A tyrosine on one of the target's strands, with a proline two places before it and a phenylalanine nearby in the fold, marks the site studied here. The target is a SpoU-type tRNA/rRNA methyltransferase domain protein from Pseudomonadota, and the binder is a 77-residue minibinder. Every structure and effect described comes from a computer prediction of the interface, not from measurement.

Target sequence: MRGYFAIGSERISKAMNLGALMRTANAFGASFFFSIDAEHRLRAAYAADTSKTAGHIPYYQYDTIDEMQLPRGCQLVGVELTDDAVMLPTFRHPVQAAYILGPERGSLSPETIARCDHVVKIPTKFCINLSLAGAMVMYDRHLALGAYAPRPIMPGGVPGDGKLPG

Starting binder: SDEDVEVIRKYLALAKEDPSVYIFLLRREDPDAENPFLIQVNIDGEREDSFDIDEDILERLGLDPNTPLPVVYNRAQ

Predicted structure:
Amino acid sequence: MRGYFAIGSERISKAMNLGALMRTANAFGASFFFSIDAEHRLRAAYAADTSKTAGHIPYYQYDTIDEMQLPRGCQLVGVELTDDAVMLPTFRHPVQAAYILGPERGSLSPETIARCDHVVKIPTKFCINLSLAGAMVMYDRHLALGAYAPRPIMPGGVPGDGKLPG
Amino acid sequence: SDEDVEVIRKYLALAKEDPSVYIFLLRREDPDAENPFLIQVNIDGEREDSFDIDEDILERLGLDPNTPLPVVYNRAQ
């Protein structure tokens, strides 16, 4: 798969969501993980059981979006269900990308939105769990950049051609 | 280690020529770790190699230990 990506969250507050997001990010081959203004208790003990997944991906904790450091050329992609967001199925993923998810309750802050190079939405009727939203965005990137064979015209697929990109 | 320095130098040189090579300089969360920096090498989107190193190794590589991280080395950079 071309390029790289990172996954982050703003004001994440639940250890299970953090663990799920980090484990999924590692499974998709994310290069690093970050958080902005994570809840205080979570910042001190950031995951109850991260021994096998989270420990293999560097994790950066920032107090504010202004303190966040991304590599040169890395574009920040916010994930929000807003009217003006780009619909994920039509989105062209940057080759170097950092995706940032909003909190369990509420939205990405105005400061974070202002920092985003792009804002995308998963076209759902209601907001979904941030770790599931993250997984969908990472899977969409994987499909878009993974160089998979075209899907067949008729229902079905080619069994056993299971070489995974990345 | 001294062997790690030579291998990392080869990867850095390769990253200048081969656009499929991405080298990440990252910092581990624990600031008190003996080797708090990570060099992660990806080729064609796969994790090829990794090195946990200290500040002395960074300086021997000619890399600034105080530069804001993460940093990426790639031909397009």

That tyrosine is the target's Tyr60, and its neighbours are Pro58 and Phe32. Each trial makes one or more swaps in the binder's best design so far, called the parent sequence.

Trial 1 is L26A+Q77K. Leu26, on the binder's first strand, rests against target Phe32, Pro58 and Tyr60, while the terminal Gln77 hydrogen-bonds to target Gln96 and the Arg72 backbone. Predicted binding deteriorates versus the parent sequence. The variant cannot be placed reliably. Alanine may leave a hydrophobic gap, although lysine near the target's arginine could also be responsible.

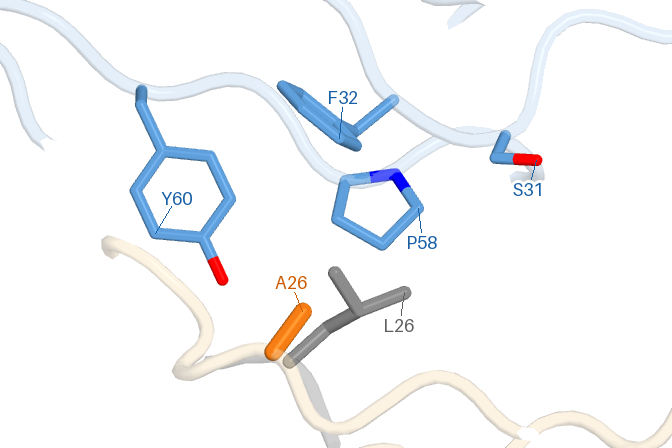
L26A beside target Phe32, Pro58 and Tyr60, with the old side chain gray, the new one orange and target residues blue. Only one of the repeated predictions is pictured each time, with dashes for its possible hydrogen bonds; a bond that most other predictions lack is treated as absent in the text.

Trial 2, L26V+D44E+G45N, changes the same leucine and a binder loop, where Asp44 makes a backbone hydrogen bond with target Met1 and Gly45 grazes it. The combination is a predicted loss for binding, and its position on the target is uncertain. Valine may be too short, or replacing glycine may strain the loop.

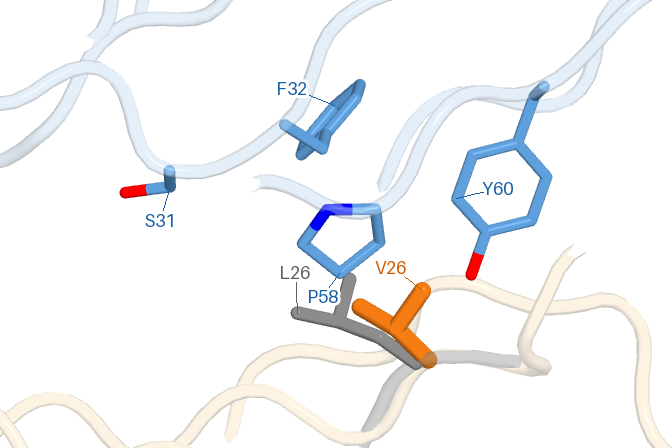
L26V with target Ser31, Phe32, Pro58 and Tyr60.

Trial 3 is F24Y alone. Phe24, also on the first strand, lies against target Tyr4 and Ser31. Compared with the parent sequence, the prediction is worse, with no dependable binding mode. Only a hydroxyl has been added, which suggests that this spot lacks either room or a partner for it.

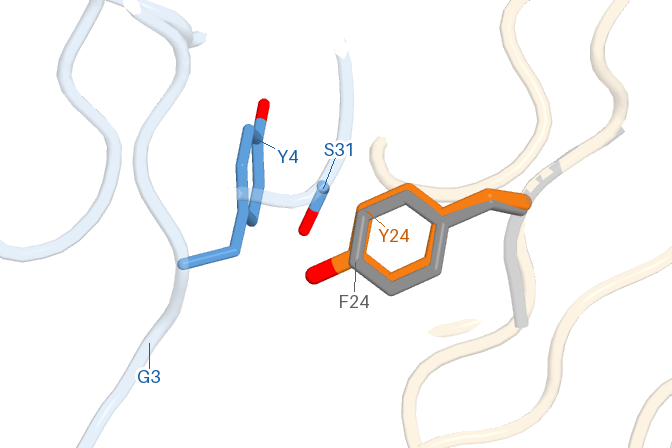
F24Y with target Gly3, Tyr4 and Ser31.

Trial 4 is E46V+R47Y+Q77D. Glu46 has no lasting contact, Arg47 hydrogen-bonds to target Asn26 and the Ala30 backbone, and Gln77 bonds as in trial 1. Modelled binding deteriorates, and no trustworthy complex emerges. Tyrosine cannot reproduce arginine's several hydrogen-bond donors, a plausible cause, though the swaps are not separated.

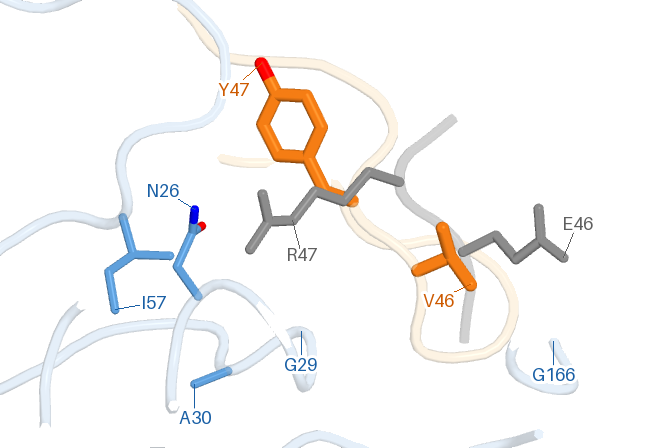
R47Y and E46V near target Asn26, Gly29 and Ala30.

Trial 5, Y22H+E29N+L38R, alters three contacts: Tyr22 with target Gly3 and Tyr4, Glu29 with target Tyr59, and Leu38 with target Pro58. This set is a computed loss for binding. The model finds no convincing arrangement, so any of these contacts could be involved.

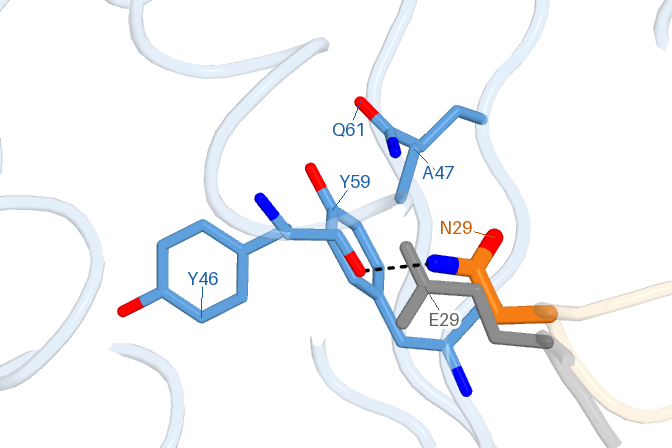
E29N near target Ala47, Tyr59 and Gln61.

Trial 6, L38R+D56E+T67N, again replaces the leucine on target Pro58, along with two residues that make no regular contact. The prediction is about equivalent, so the parent sequence stays. The binder shifts, none of the new side chains holds the target, and binder Pro70 leaves target Gln69. Leu38 therefore looks dispensable, which points toward Y22H or E29N in the previous trial.

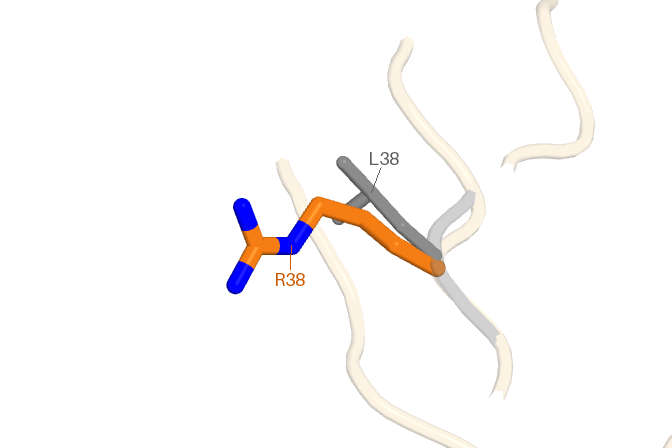
L38R, with no target residue near enough to draw.

Trial 7 is R27A+E29S+P70A. Arg27 hydrogen-bonds through its backbone to target Tyr60, Glu29 touches target Tyr59, and Pro70 nestles among target Phe32, Tyr60, Gln69 and Pro71. Binding is expected to deteriorate, and the docking becomes unreliable. Alanine can still make a backbone bond at 27, so the loss of proline's ring or of Glu29 seems the likelier explanation.

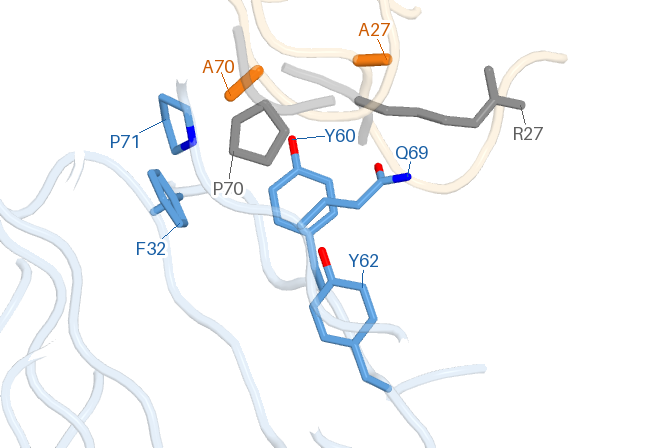
P70A and R27A with target Phe32, Tyr60, Gln69 and Pro71.

Trial 8 is L69M, at a loop residue that only brushes target Tyr60, Tyr62 and Gln69. It is a predicted gain for binding and becomes the parent sequence. Methionine brushes the same residues, and binder Pro70 loses its contact with target Gln69. The contacts do not explain the gain.

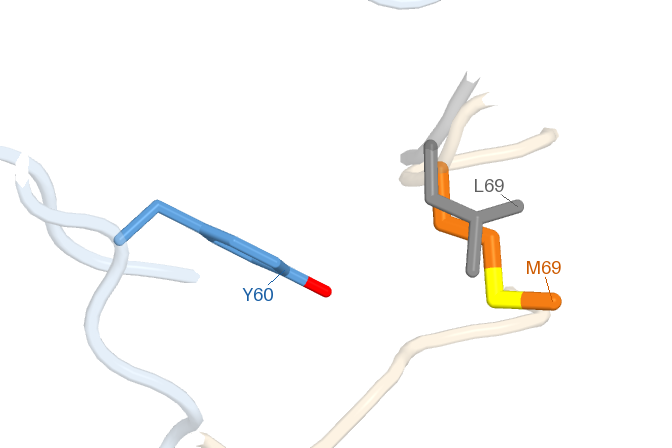
L69M beside target Tyr60.

Trial 9 is F24E+G45A+P70S. Phe24 covers target Tyr4 and Ser31, Gly45 now shares a backbone hydrogen bond with target Met1, and Pro70 meets target Phe32, Tyr60 and Pro71. The prediction is far worse than for the parent sequence, with no credible placement. Two nonpolar rings give way to polar groups, probably a poor match for this aromatic surface.

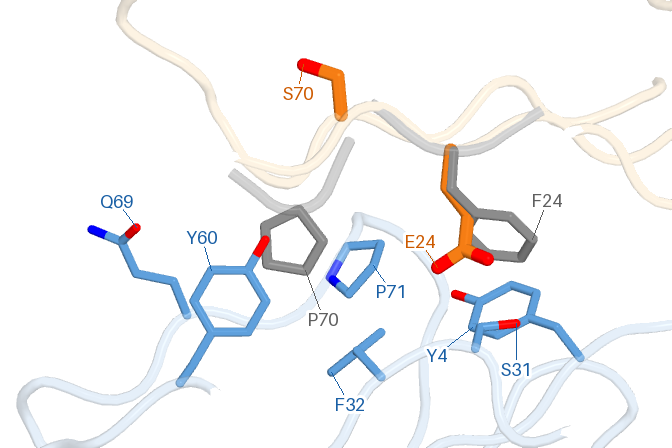
P70S and F24E with target Tyr4, Phe32, Tyr60 and Pro71.

Trial 10 is L26Q+E29F+D44F. In the current parent sequence, Leu26 contacts target Pro58 and Tyr60, Glu29 touches target Ala47 and hydrogen-bonds to Gln61, and Asp44 keeps its backbone bond to target Met1. Computed binding deteriorates sharply, and the geometry is left unresolved. A polar amide enters a hydrophobic patch while bulky rings replace two loop charges, and either could be costly.

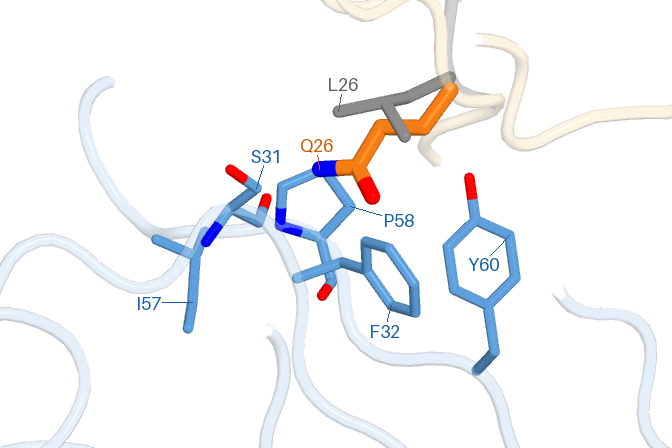
L26Q with target Phe32, Pro58 and Tyr60.

Trial 11, L26F+E48P, replaces that leucine on target Pro58 and Tyr60, plus a loop glutamate with no consistent contact. The pair is a predicted gain for binding and is carried forward. Phe26 reaches target Phe32 as well as both earlier partners, while Pro48 stays off the target. Binder Gln40 gains hydrogen bonds to target Ser31, and Glu29 switches its bond to the backbone of target Gln61. A broad ring plausibly fills the patch better, though proline may also help by stiffening its loop.

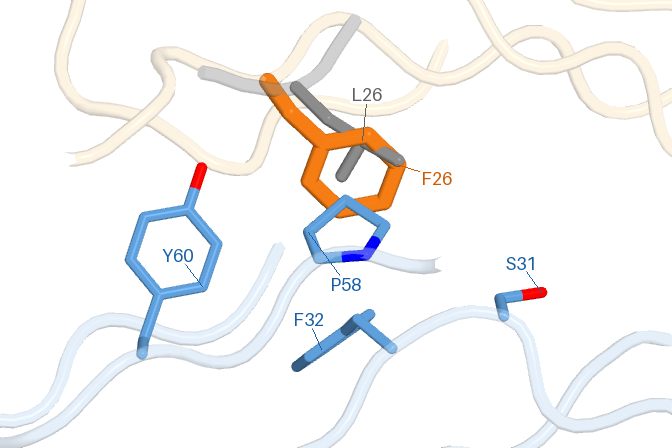
L26F with target Ser31, Phe32, Pro58 and Tyr60.

Trial 12 is N42A. Asn42, on the binder's second strand, hydrogen-bonds to target Ser31. Against the parent sequence, the prediction is worse. Ala42 makes no stable contact. Binder Glu29 and Arg47 lose their contacts with target Gln61 and Gly29 respectively, while Arg28 picks up target Ser51. Position 42 appears to need a side chain that can hydrogen-bond.

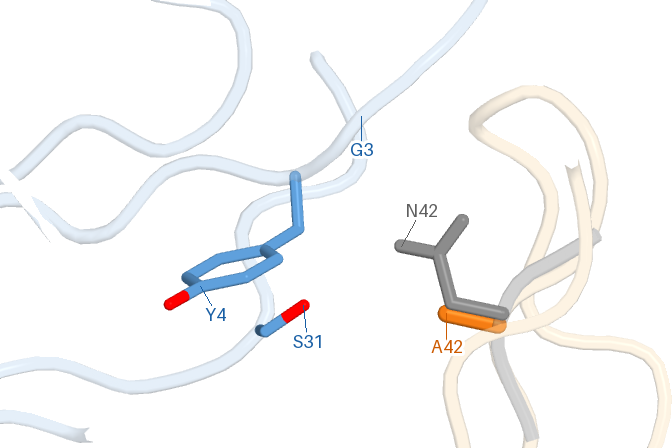
N42A with target Gly3, Tyr4 and Ser31.

Trial 13 is R28Q+N42Q+M69G. Arg28 hydrogen-bonds to the backbone of target His56, Asn42 bonds to target Ser31, and Met69 skims target Tyr60 and Gln69. Predicted binding improves, making this the parent sequence. Gln28 lets go of the target, Gln42 bonds to the target's Gly3 backbone, and Gly69 remains peripheral. Binder Pro68 gains a backbone bond to target Tyr62 and packing on Gln69, and Arg47 bonds to the target's Gly29 backbone. In exchange, binder Glu29, Leu38 and Gln40 each give up a contact. Glycine may let its loop settle closer and glutamine offers longer reach, but neither is tested alone.

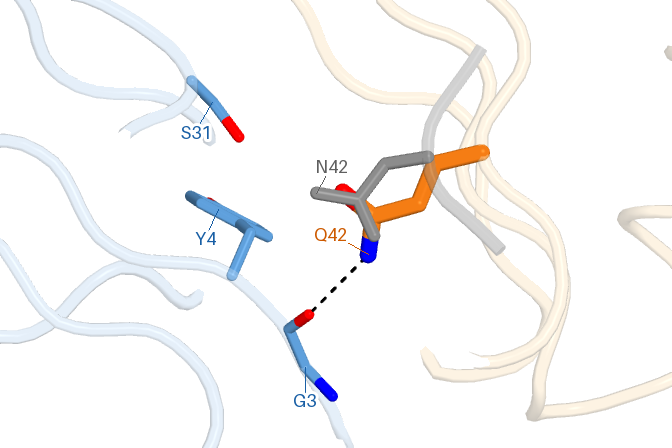
N42Q with target Gly3, Tyr4 and Ser31.

Trial 14 is F24I+P68Q. Phe24 sits on target Tyr4 and Ser31, and Pro68 holds its contacts with target Tyr62 and Gln69. Together the swaps are a large modelled loss for binding. Ile24 keeps only Tyr4, and Gln68 loses the backbone bond and scarcely reaches the target's Gln69. New contacts from binder Phe26, Leu38 and Gln40 do not compensate. Both the flat ring and proline's backbone constraint may matter.

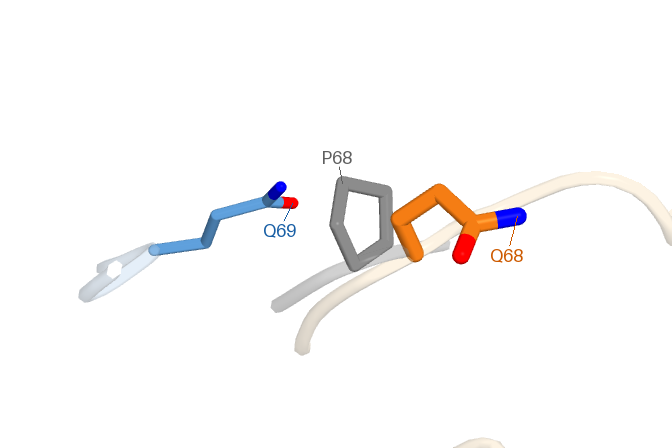
P68Q beside target Gln69.

Trial 15 is F26I+G69I. Phe26 spans target Phe32, Pro58 and Tyr60, while Gly69 lightly touches target Tyr60, Tyr62 and Gln69. The prediction is far worse than for the parent sequence, and the binder has no well-defined position. Isoleucine may cover the aromatic patch poorly. At 69, where leucine and methionine both fit, its branching next to the backbone could distort the loop.

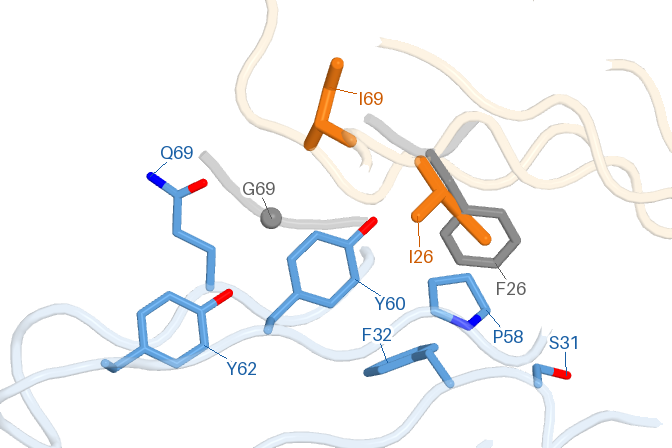
F26I and G69I with target Phe32, Pro58, Tyr60, Tyr62 and Gln69.

The best design overall comes from trial 13 and carries L26F+R28Q+N42Q+E48P+L69G. Its interface is modelled with confidence, and its predicted binding is far better than that of the starting binder.

Final binder: SDEDVEVIRKYLALAKEDPSVYIFLFRQEDPDAENPFLIQVQIDGERPDSFDIDEDILERLGLDPNTPGPVVYNRAQ

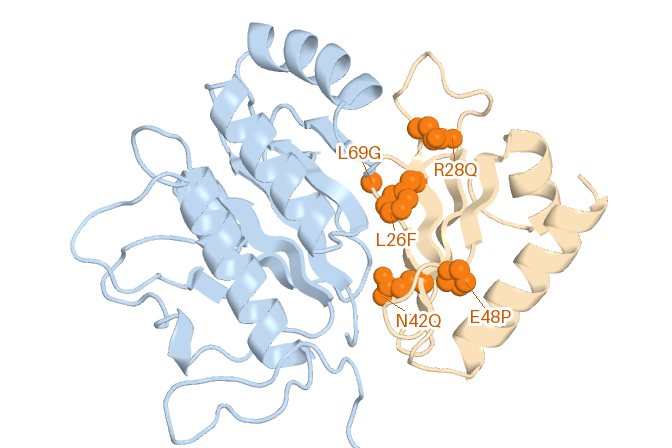
The final complex, with the target pale blue, the binder pale orange and side chains that differ from the start as orange spheres.

For this target, the predictions favor a row of aromatic side chains along the binder's first strand: Tyr22 on target Gly3, Tyr4 and Gln96, Phe24 on Tyr4 and Ser31, and Phe26 on Phe32, Pro58 and Tyr60. Binder Pro70 and Val72 extend this nonpolar face toward target Pro71.

Around that core, the favored design makes hydrogen bonds. Its Gln42, Arg47 and Gln77 bond to the target backbone at Gly3, Gly29 and Ala30, and Arg72 respectively, and the backbones of its Arg27 and Pro68 engage target Tyr60 and Tyr62. Glycine at binder position 69 is compatible with this arrangement, and position 38 appears tolerant.

The clearest things to avoid are a hydroxyl on the ring at 24 and alanine at 42, each tested alone. The predictions also disfavor aliphatic or charged replacements at 24, small, polar or beta-branched residues at 26, and the removal of Arg47, Pro68 or Pro70, though that evidence comes only from combined swaps.